Researcher: The target is a DUF4259 domain-containing protein from Acidobacteriota, possibly just one domain of it: MAGWGTGSFENEDAQAWLPQLSSLSIENLRPLLSRAADNEEYLEAPEAGVAVAAAEAIAALKGEPAALTPKQISDWALETKSEPVSITALTHLAHRAVQRVRTNSELKDLWLEADGLNEWSANLRDLEKRLAD

The starting nanobody, numbered sequentially along its chain, is: QVQLQESGGGLVQAGGSLRLSCAASGITISTNDVAWYRQTPGKQRERIAIIRKDRPPSYVDSVKGRFTISRDDAKNTMYLQMNSLIPEDTAVYYCNLRQIEPGLIFFFWGRGTQVTVSS

This is the structural model for those sequences.
Amino acid sequence: MAGWGTGSFENEDAQAWLPQLSSLSIENLRPLLSRAADNEEYLEAPEAGVAVAAAEAIAALKGEPAALTPKQISDWALETKSEPVSITALTHLAHRAVQRVRTNSELKDLWLEADGLNEWSANLRDLEKRLAD
Amino acid sequence: QVQLQESGGGLVQAGGSLRLSCAASGITISTNDVAWYRQTPGKQRERIAIIRKDRPPSYVDSVKGRFTISRDDAKNTMYLQMNSLIPEDTAVYYCNLRQIEPGLIFFFWGRGTQVTVSS
């Protein structure tokens, strides 16, 4: 993939991460989402892109997948639903991570420079809604 | 066709120095943001140095004072001078070029060069 689009999976970092998802438990996503949500350091675009993809996986697990969901996400969500794990706290964490990416990240700064902030922000607000209670 | 090729990696003893080079073709370095990243197994890539268009270089704390990013516009090449190397600097180092267009963001990456710092 040569360039980043505004969608959650329209970038090389999300695409490179998706194949790894099949080897991850639901608890393996927690540190990734926690760093994106709560790390005080500047959140760089590669990490932000992966965090958004991980949040899309949580939304799919919750029963709120994106309209065009990669097979890796669908497969993972189906397999992971058999685990006896509450996802309420993780869903709230994912929501905070996406909100942080949208409001304070290198990815926001890049889309502002590229005159694509509104379209990109709308994508993330849709994801935030799918992660909300 | 855009290509970025790193060179200059290798094995070096702690306290030593290396200079990484990244030659670009198909795109002009002087008019774009350029950066160096590194990655250790199992971790995400970390941006360690960047020259943004019209701004001085900036660095993460872990390399500040030891590493210097620069570019030679005539050769269309960027560099990373790495001094006072420590074993924790062992990683694959990637050069990165960022091109911003209306509605689209391009990240171009080199293939990476291994740097190994032995004690």

Modeller: All structures and binding outcomes here come from computed predictions of the interface, not from measurements.

Researcher: Binder I105, in CDR3, makes a backbone hydrogen bond with target W4 and packs against target L110 and W111. True or false: I105S is predicted to boost affinity.

Modeller: False; predicted affinity falls sharply, and the mutant has no reliable pose. Serine can still make backbone hydrogen bonds, so the likely loss is isoleucine's nonpolar bulk against the leucine and tryptophan. The starting design remains the reference, the best so far.

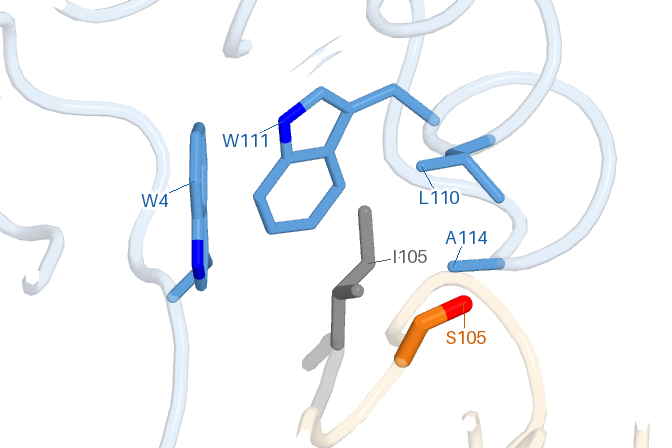
I105S laid onto the reference pose near target W4, L110 and W111, with the old side chain gray, the new one orange and target residues blue. Here and below, any dashes link polar atoms that lie close in one sampled model; only those that persist from model to model count as bonds in the text.

Researcher: In CDR3, binder G103 makes a backbone hydrogen bond with target A114, while binder L104 only grazes target W4, W111 and A114. Does G103K+L104D compromise predicted recognition?

Modeller: No, predicted recognition improves greatly, and this becomes the reference. K103 keeps the backbone bond, lies against target D115 and hydrogen-bonds to its backbone. D104 stays marginal, and several contacts shift elsewhere. Lysine's reach and charge plausibly suit this acidic region, but the two mutations share the result.

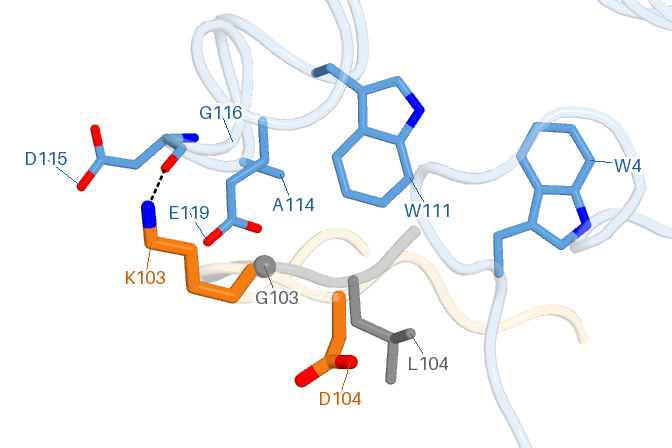
G103K+L104D near target W111, A114, D115 and E119.

Researcher: Binder R55, in CDR2, packs against and hydrogen-bonds to target Y42. Binder R98, in CDR3, forms a salt bridge with target E106 and rests on target L110. True or false: R55F+R98K should favor binding over the reference.

Modeller: False; it is predicted to disfavor binding strongly, leaving no dependable pose, so the reference stays. Phenylalanine cannot make R55's side-chain hydrogen bond, and lysine keeps the charge but lacks arginine's broad, flat tip. Either could be responsible.

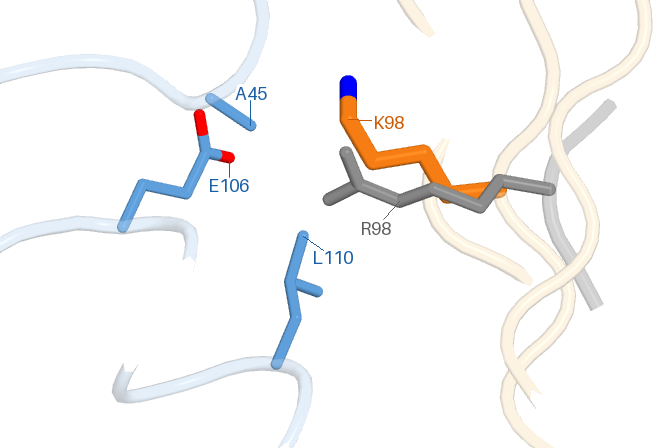
R98K near target A45, E106 and L110.

Researcher: Binder I105 now packs against target W4, L110 and W111, keeping its backbone bond, and binder F107 also leans on W4. True or false: I105A+F107Q would raise modelled affinity.

Modeller: False; modelled affinity drops steeply, no pose is trustworthy, and the reference stands. Alanine, like serine, probably leaves the hydrophobic patch underfilled, although F107Q may contribute too.

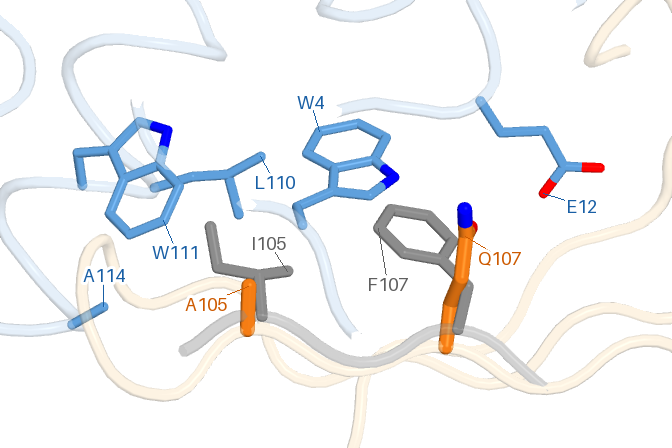
I105A+F107Q laid onto the reference pose near target W4, E12, L110 and W111.

Researcher: Take binder F107 alone, with its ring against target W4. Is F107T expected to compromise recognition?

Modeller: No, recognition is expected to improve, and we carry F107T forward. T107 still packs on W4, adds a backbone hydrogen bond with target A2, and both touches and hydrogen-bonds to target E12. Threonine's branched shape favors an extended strand, which may help the backbones pair, while its hydroxyl suits a neighboring carboxylate.

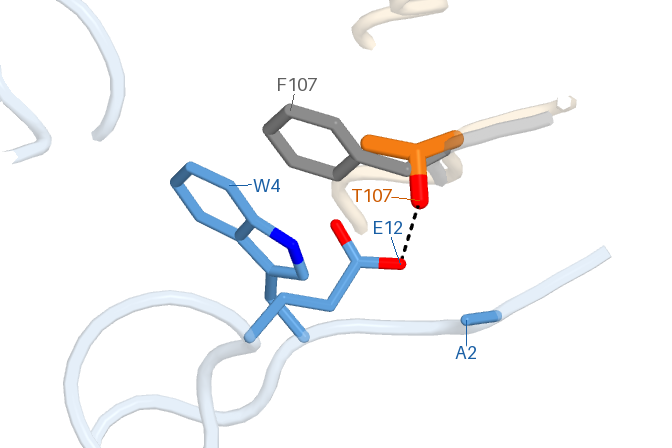
F107T near target A2, W4 and E12.

Researcher: Next along CDR3, binder F108 packs against target M1. True or false: F108R is predicted to favor binding.

Modeller: False; predicted binding is essentially unaffected, and the reference keeps F108. Arginine also lies against M1, and binder S58 picks up a hydrogen bond to target E44. Contact with the target's first residue apparently needs no aromatic ring.

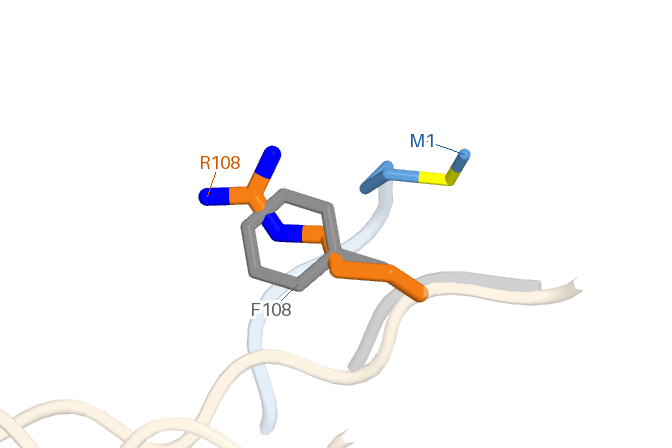
F108R beside target M1.

Researcher: In the reference, binder S58, in CDR2, only brushes target E44. True or false: S58R should boost affinity.

Modeller: True, predicted affinity goes up, making this the new reference. R58 packs on target Y42 and forms salt bridges with target E44 and E106. Binder R52 gives up those two glutamates and pairs with target E113 instead. The long, positive side chain probably lets the binder cover more of this acidic surface.

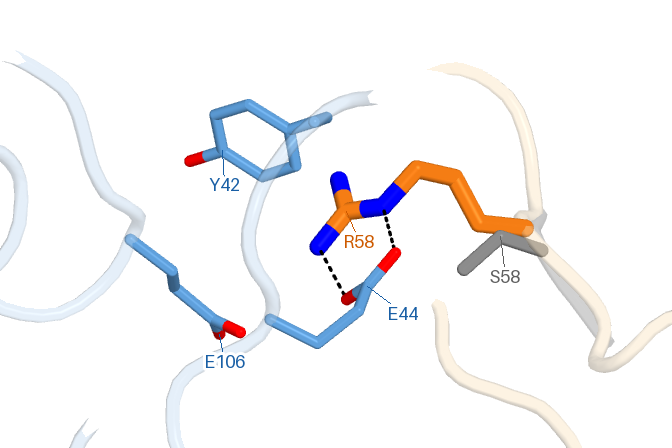
S58R near target Y42, E44 and E106.

Researcher: Binder R98 pairs with target E106 and packs on target L110, and binder F108 contacts target M1. Does R98S+F108Q compromise recognition in the predictions?

Modeller: Yes, predicted recognition is badly compromised, with no credible pose, and neither mutation is kept. Serine has neither the charge for E106 nor the length to cover L110. Since position 108 tolerates arginine, I suspect R98S, particularly as both mutants lacking R98 fare so poorly. Neither isolates it, though.

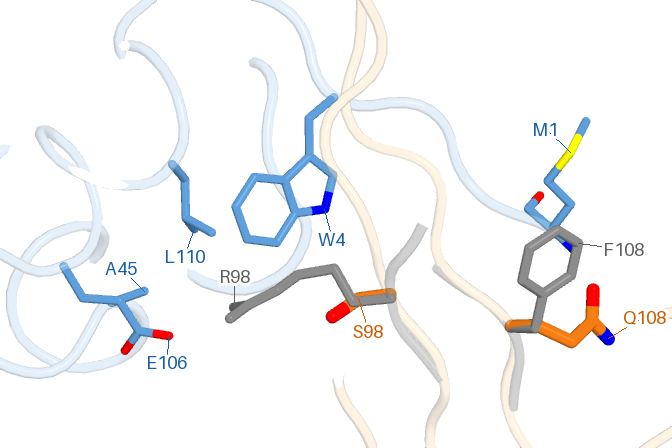
R98S+F108Q laid onto the reference pose near target M1, E106 and L110.

Researcher: Binder K53, in CDR2, forms a salt bridge with target E113. True or false: relative to the reference, K53G is expected to favor binding.

Modeller: False; expected binding barely moves, so K53 stays. Glycine makes no lasting target contact, but binder R52 gains packing against target D109 and L110, and binder Q44 hydrogen-bonds to the backbone of target A16. Those gains may compensate, or the lysine may be redundant because R52 already pairs with E113.

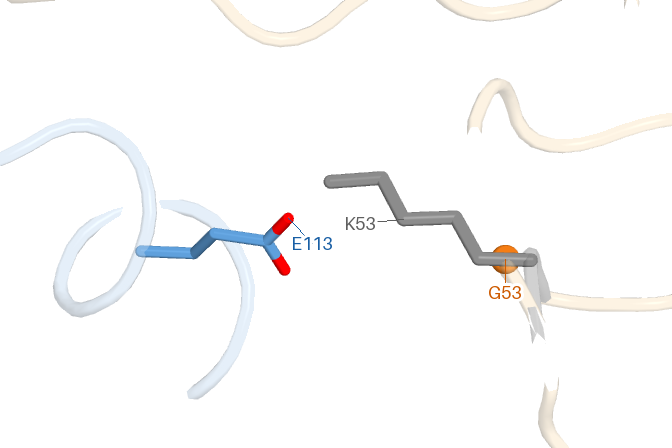
K53G near target E113.

Researcher: Binder F106, in CDR3, lies against target M1 and G3. True or false: F106L would increase predicted affinity.

Modeller: False; predicted affinity stays level, and the reference is unchanged. Leucine keeps the M1 contact and loses the one with G3, suggesting that the ring's extra coverage adds little.

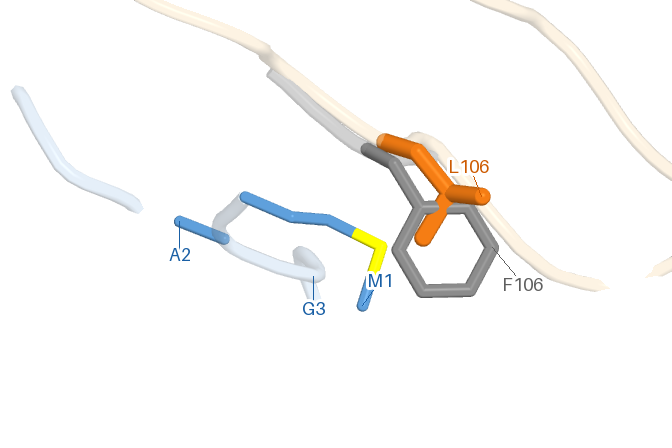
F106L near target M1, A2 and G3.

Researcher: Binder I100, in CDR3, packs against target L110, E113 and A114, while binder F106 covers target M1 and G3. Does I100H+F106K compromise modelled recognition?

Modeller: Yes, modelled recognition is weaker, so we keep the reference. H100 touches and hydrogen-bonds to E113 but leaves L110 and A114. K106 retains only M1, and binder K53 loses its salt bridge. A polar ring may be a poor substitute for aliphatic packing on this helix, although the lysine could share the cost.

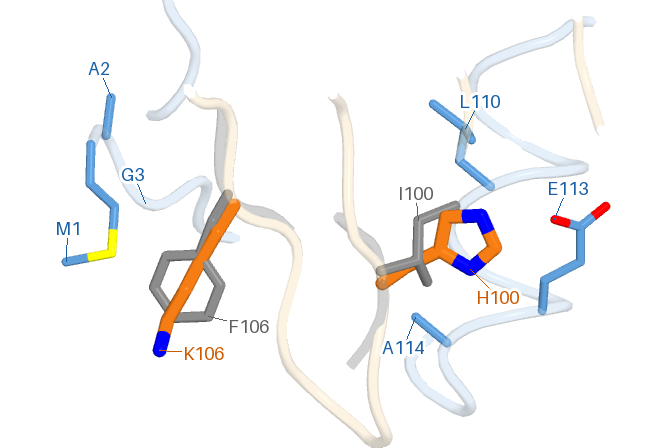
I100H+F106K near target M1, G3, L110, E113 and A114.

Researcher: Binder K103 hydrogen-bonds to the backbones of target A114 and D115, packs on D115 and, in this reference, forms a salt bridge with target E119. True or false: K103R should favor binding.

Modeller: False; predicted binding is about the same, and lysine stays. Arginine preserves the A114 and D115 contacts but not the E119 salt bridge. That bridge therefore looks dispensable, and either long, basic side chain seems to fit.

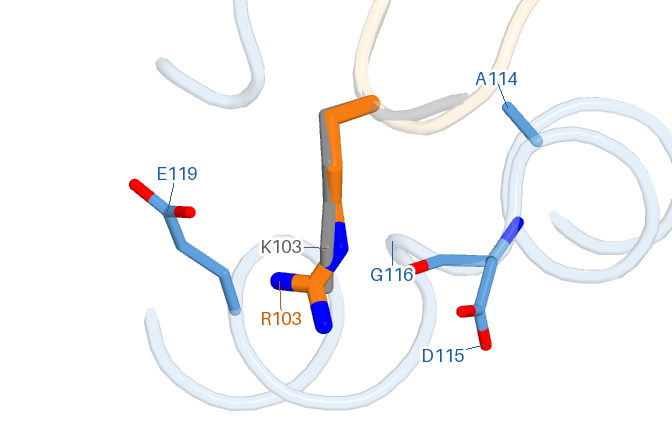
K103R near target A114, D115 and E119.

Researcher: Binder I100 rests on target L110, E113 and A114, and nearby binder P102 hardly reaches A114. True or false: I100W+P102A is predicted to boost affinity.

Modeller: False; predicted affinity goes far down, and the reference holds. W100 touches the same three residues and A102 remains peripheral. Binder K53 loses its salt bridge and binder K103 its hydrogen bond to the backbone of target D115, but those losses do not readily explain so large a fall. Tryptophan may crowd the site, or removing proline may loosen the loop.

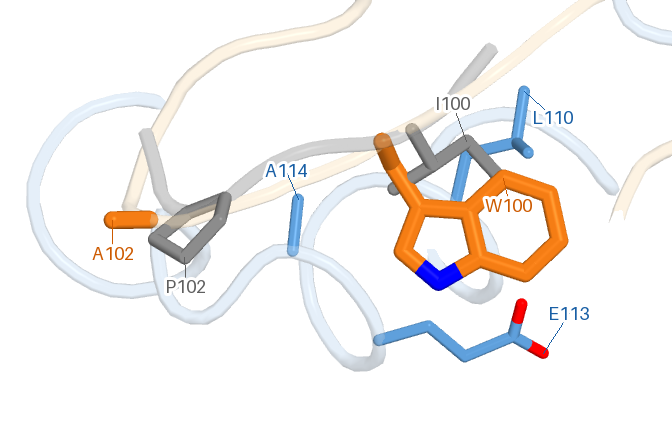
I100W+P102A near target L110, E113 and A114.

Researcher: With binder I100 on those same three residues, and binder D104 just skimming target W111 and A114, is I100L+D104E predicted to compromise recognition?

Modeller: No, predicted recognition is unaffected, and the reference remains. L100 keeps target L110 and E113 while losing A114, and E104 is as peripheral as the aspartate. An aliphatic side chain of similar size appears to be enough at position 100.

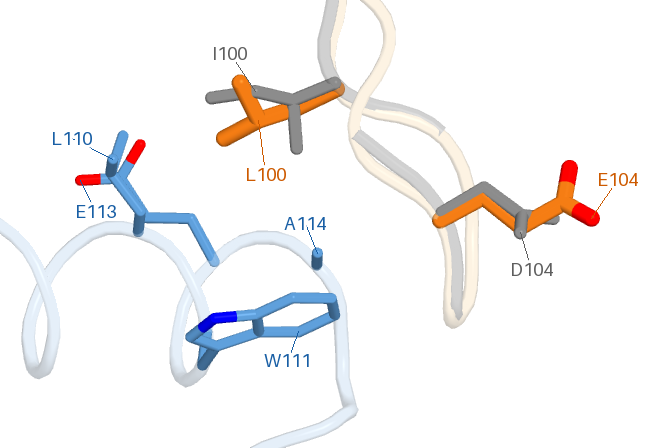
I100L+D104E near target L110, W111, E113 and A114.

Researcher: Binder D104 makes only glancing contact with target W111 and A114, and binder F106 packs on target M1 and G3. True or false: D104G+F106S would favor binding in the model.

Modeller: False; modelled binding hardly changes, so neither is adopted. G104 remains marginal, S106 still touches M1, and binder Q44 loses its packing against target W17. Neither the charge at 104 nor the ring at 106 seems essential. That indirectly points to G103K and I100H as the more influential mutations in their respective pairs.

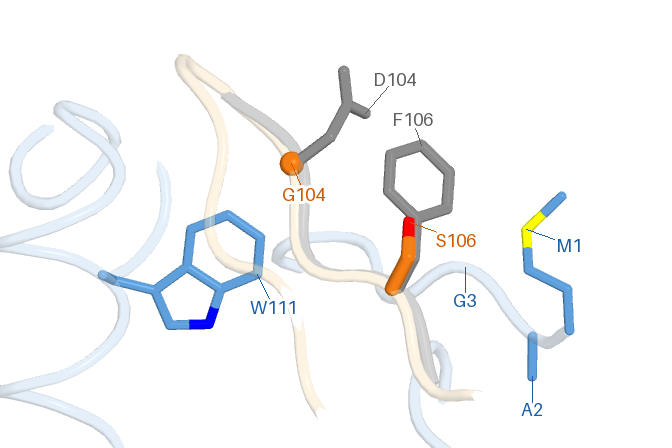
D104G+F106S near target M1, G3 and W111.

Researcher: Which design is best overall?

Modeller: The one carrying S58R+G103K+L104D+F107T. It has a confidently modelled interface and is predicted to bind far better than the start: QVQLQESGGGLVQAGGSLRLSCAASGITISTNDVAWYRQTPGKQRERIAIIRKDRPPRYVDSVKGRFTISRDDAKNTMYLQMNSLIPEDTAVYYCNLRQIEPKDIFTFWGRGTQVTVSS

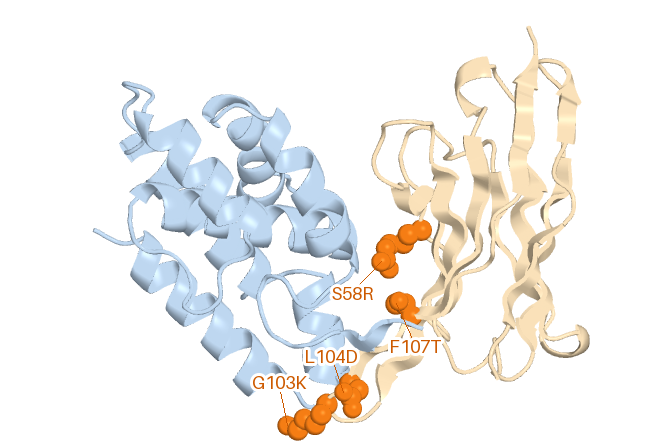
The whole final complex, with the target pale blue, the binder pale orange and the side chains that differ from the start as orange spheres.

Researcher: What does this target want from a binder?

Modeller: The predictions favor a CDR3 that pairs its backbone with the target's N-terminal strand and lays nonpolar side chains against the helix bearing L110. Binder I105 anchors it against target W4, L110 and W111. Binder position 100 appears to suit isoleucine or leucine, while threonine at 107 combines backbone pairing with a hydrogen bond to target E12.

Around that core, they favor long, positive side chains facing the target's acidic residues: binder R58 by target E44 and E106, lysine or arginine at binder 103 by target D115, and probably binder R98 by target E106. Binder positions 53, 104, 106 and 108 tolerate change, so not every contact needs preserving.

The predictions argue most clearly against shrinking binder I105. Replacing binder R98 or R55, putting a ring at 100 and removing P102 also look risky, though that evidence comes only from paired mutations.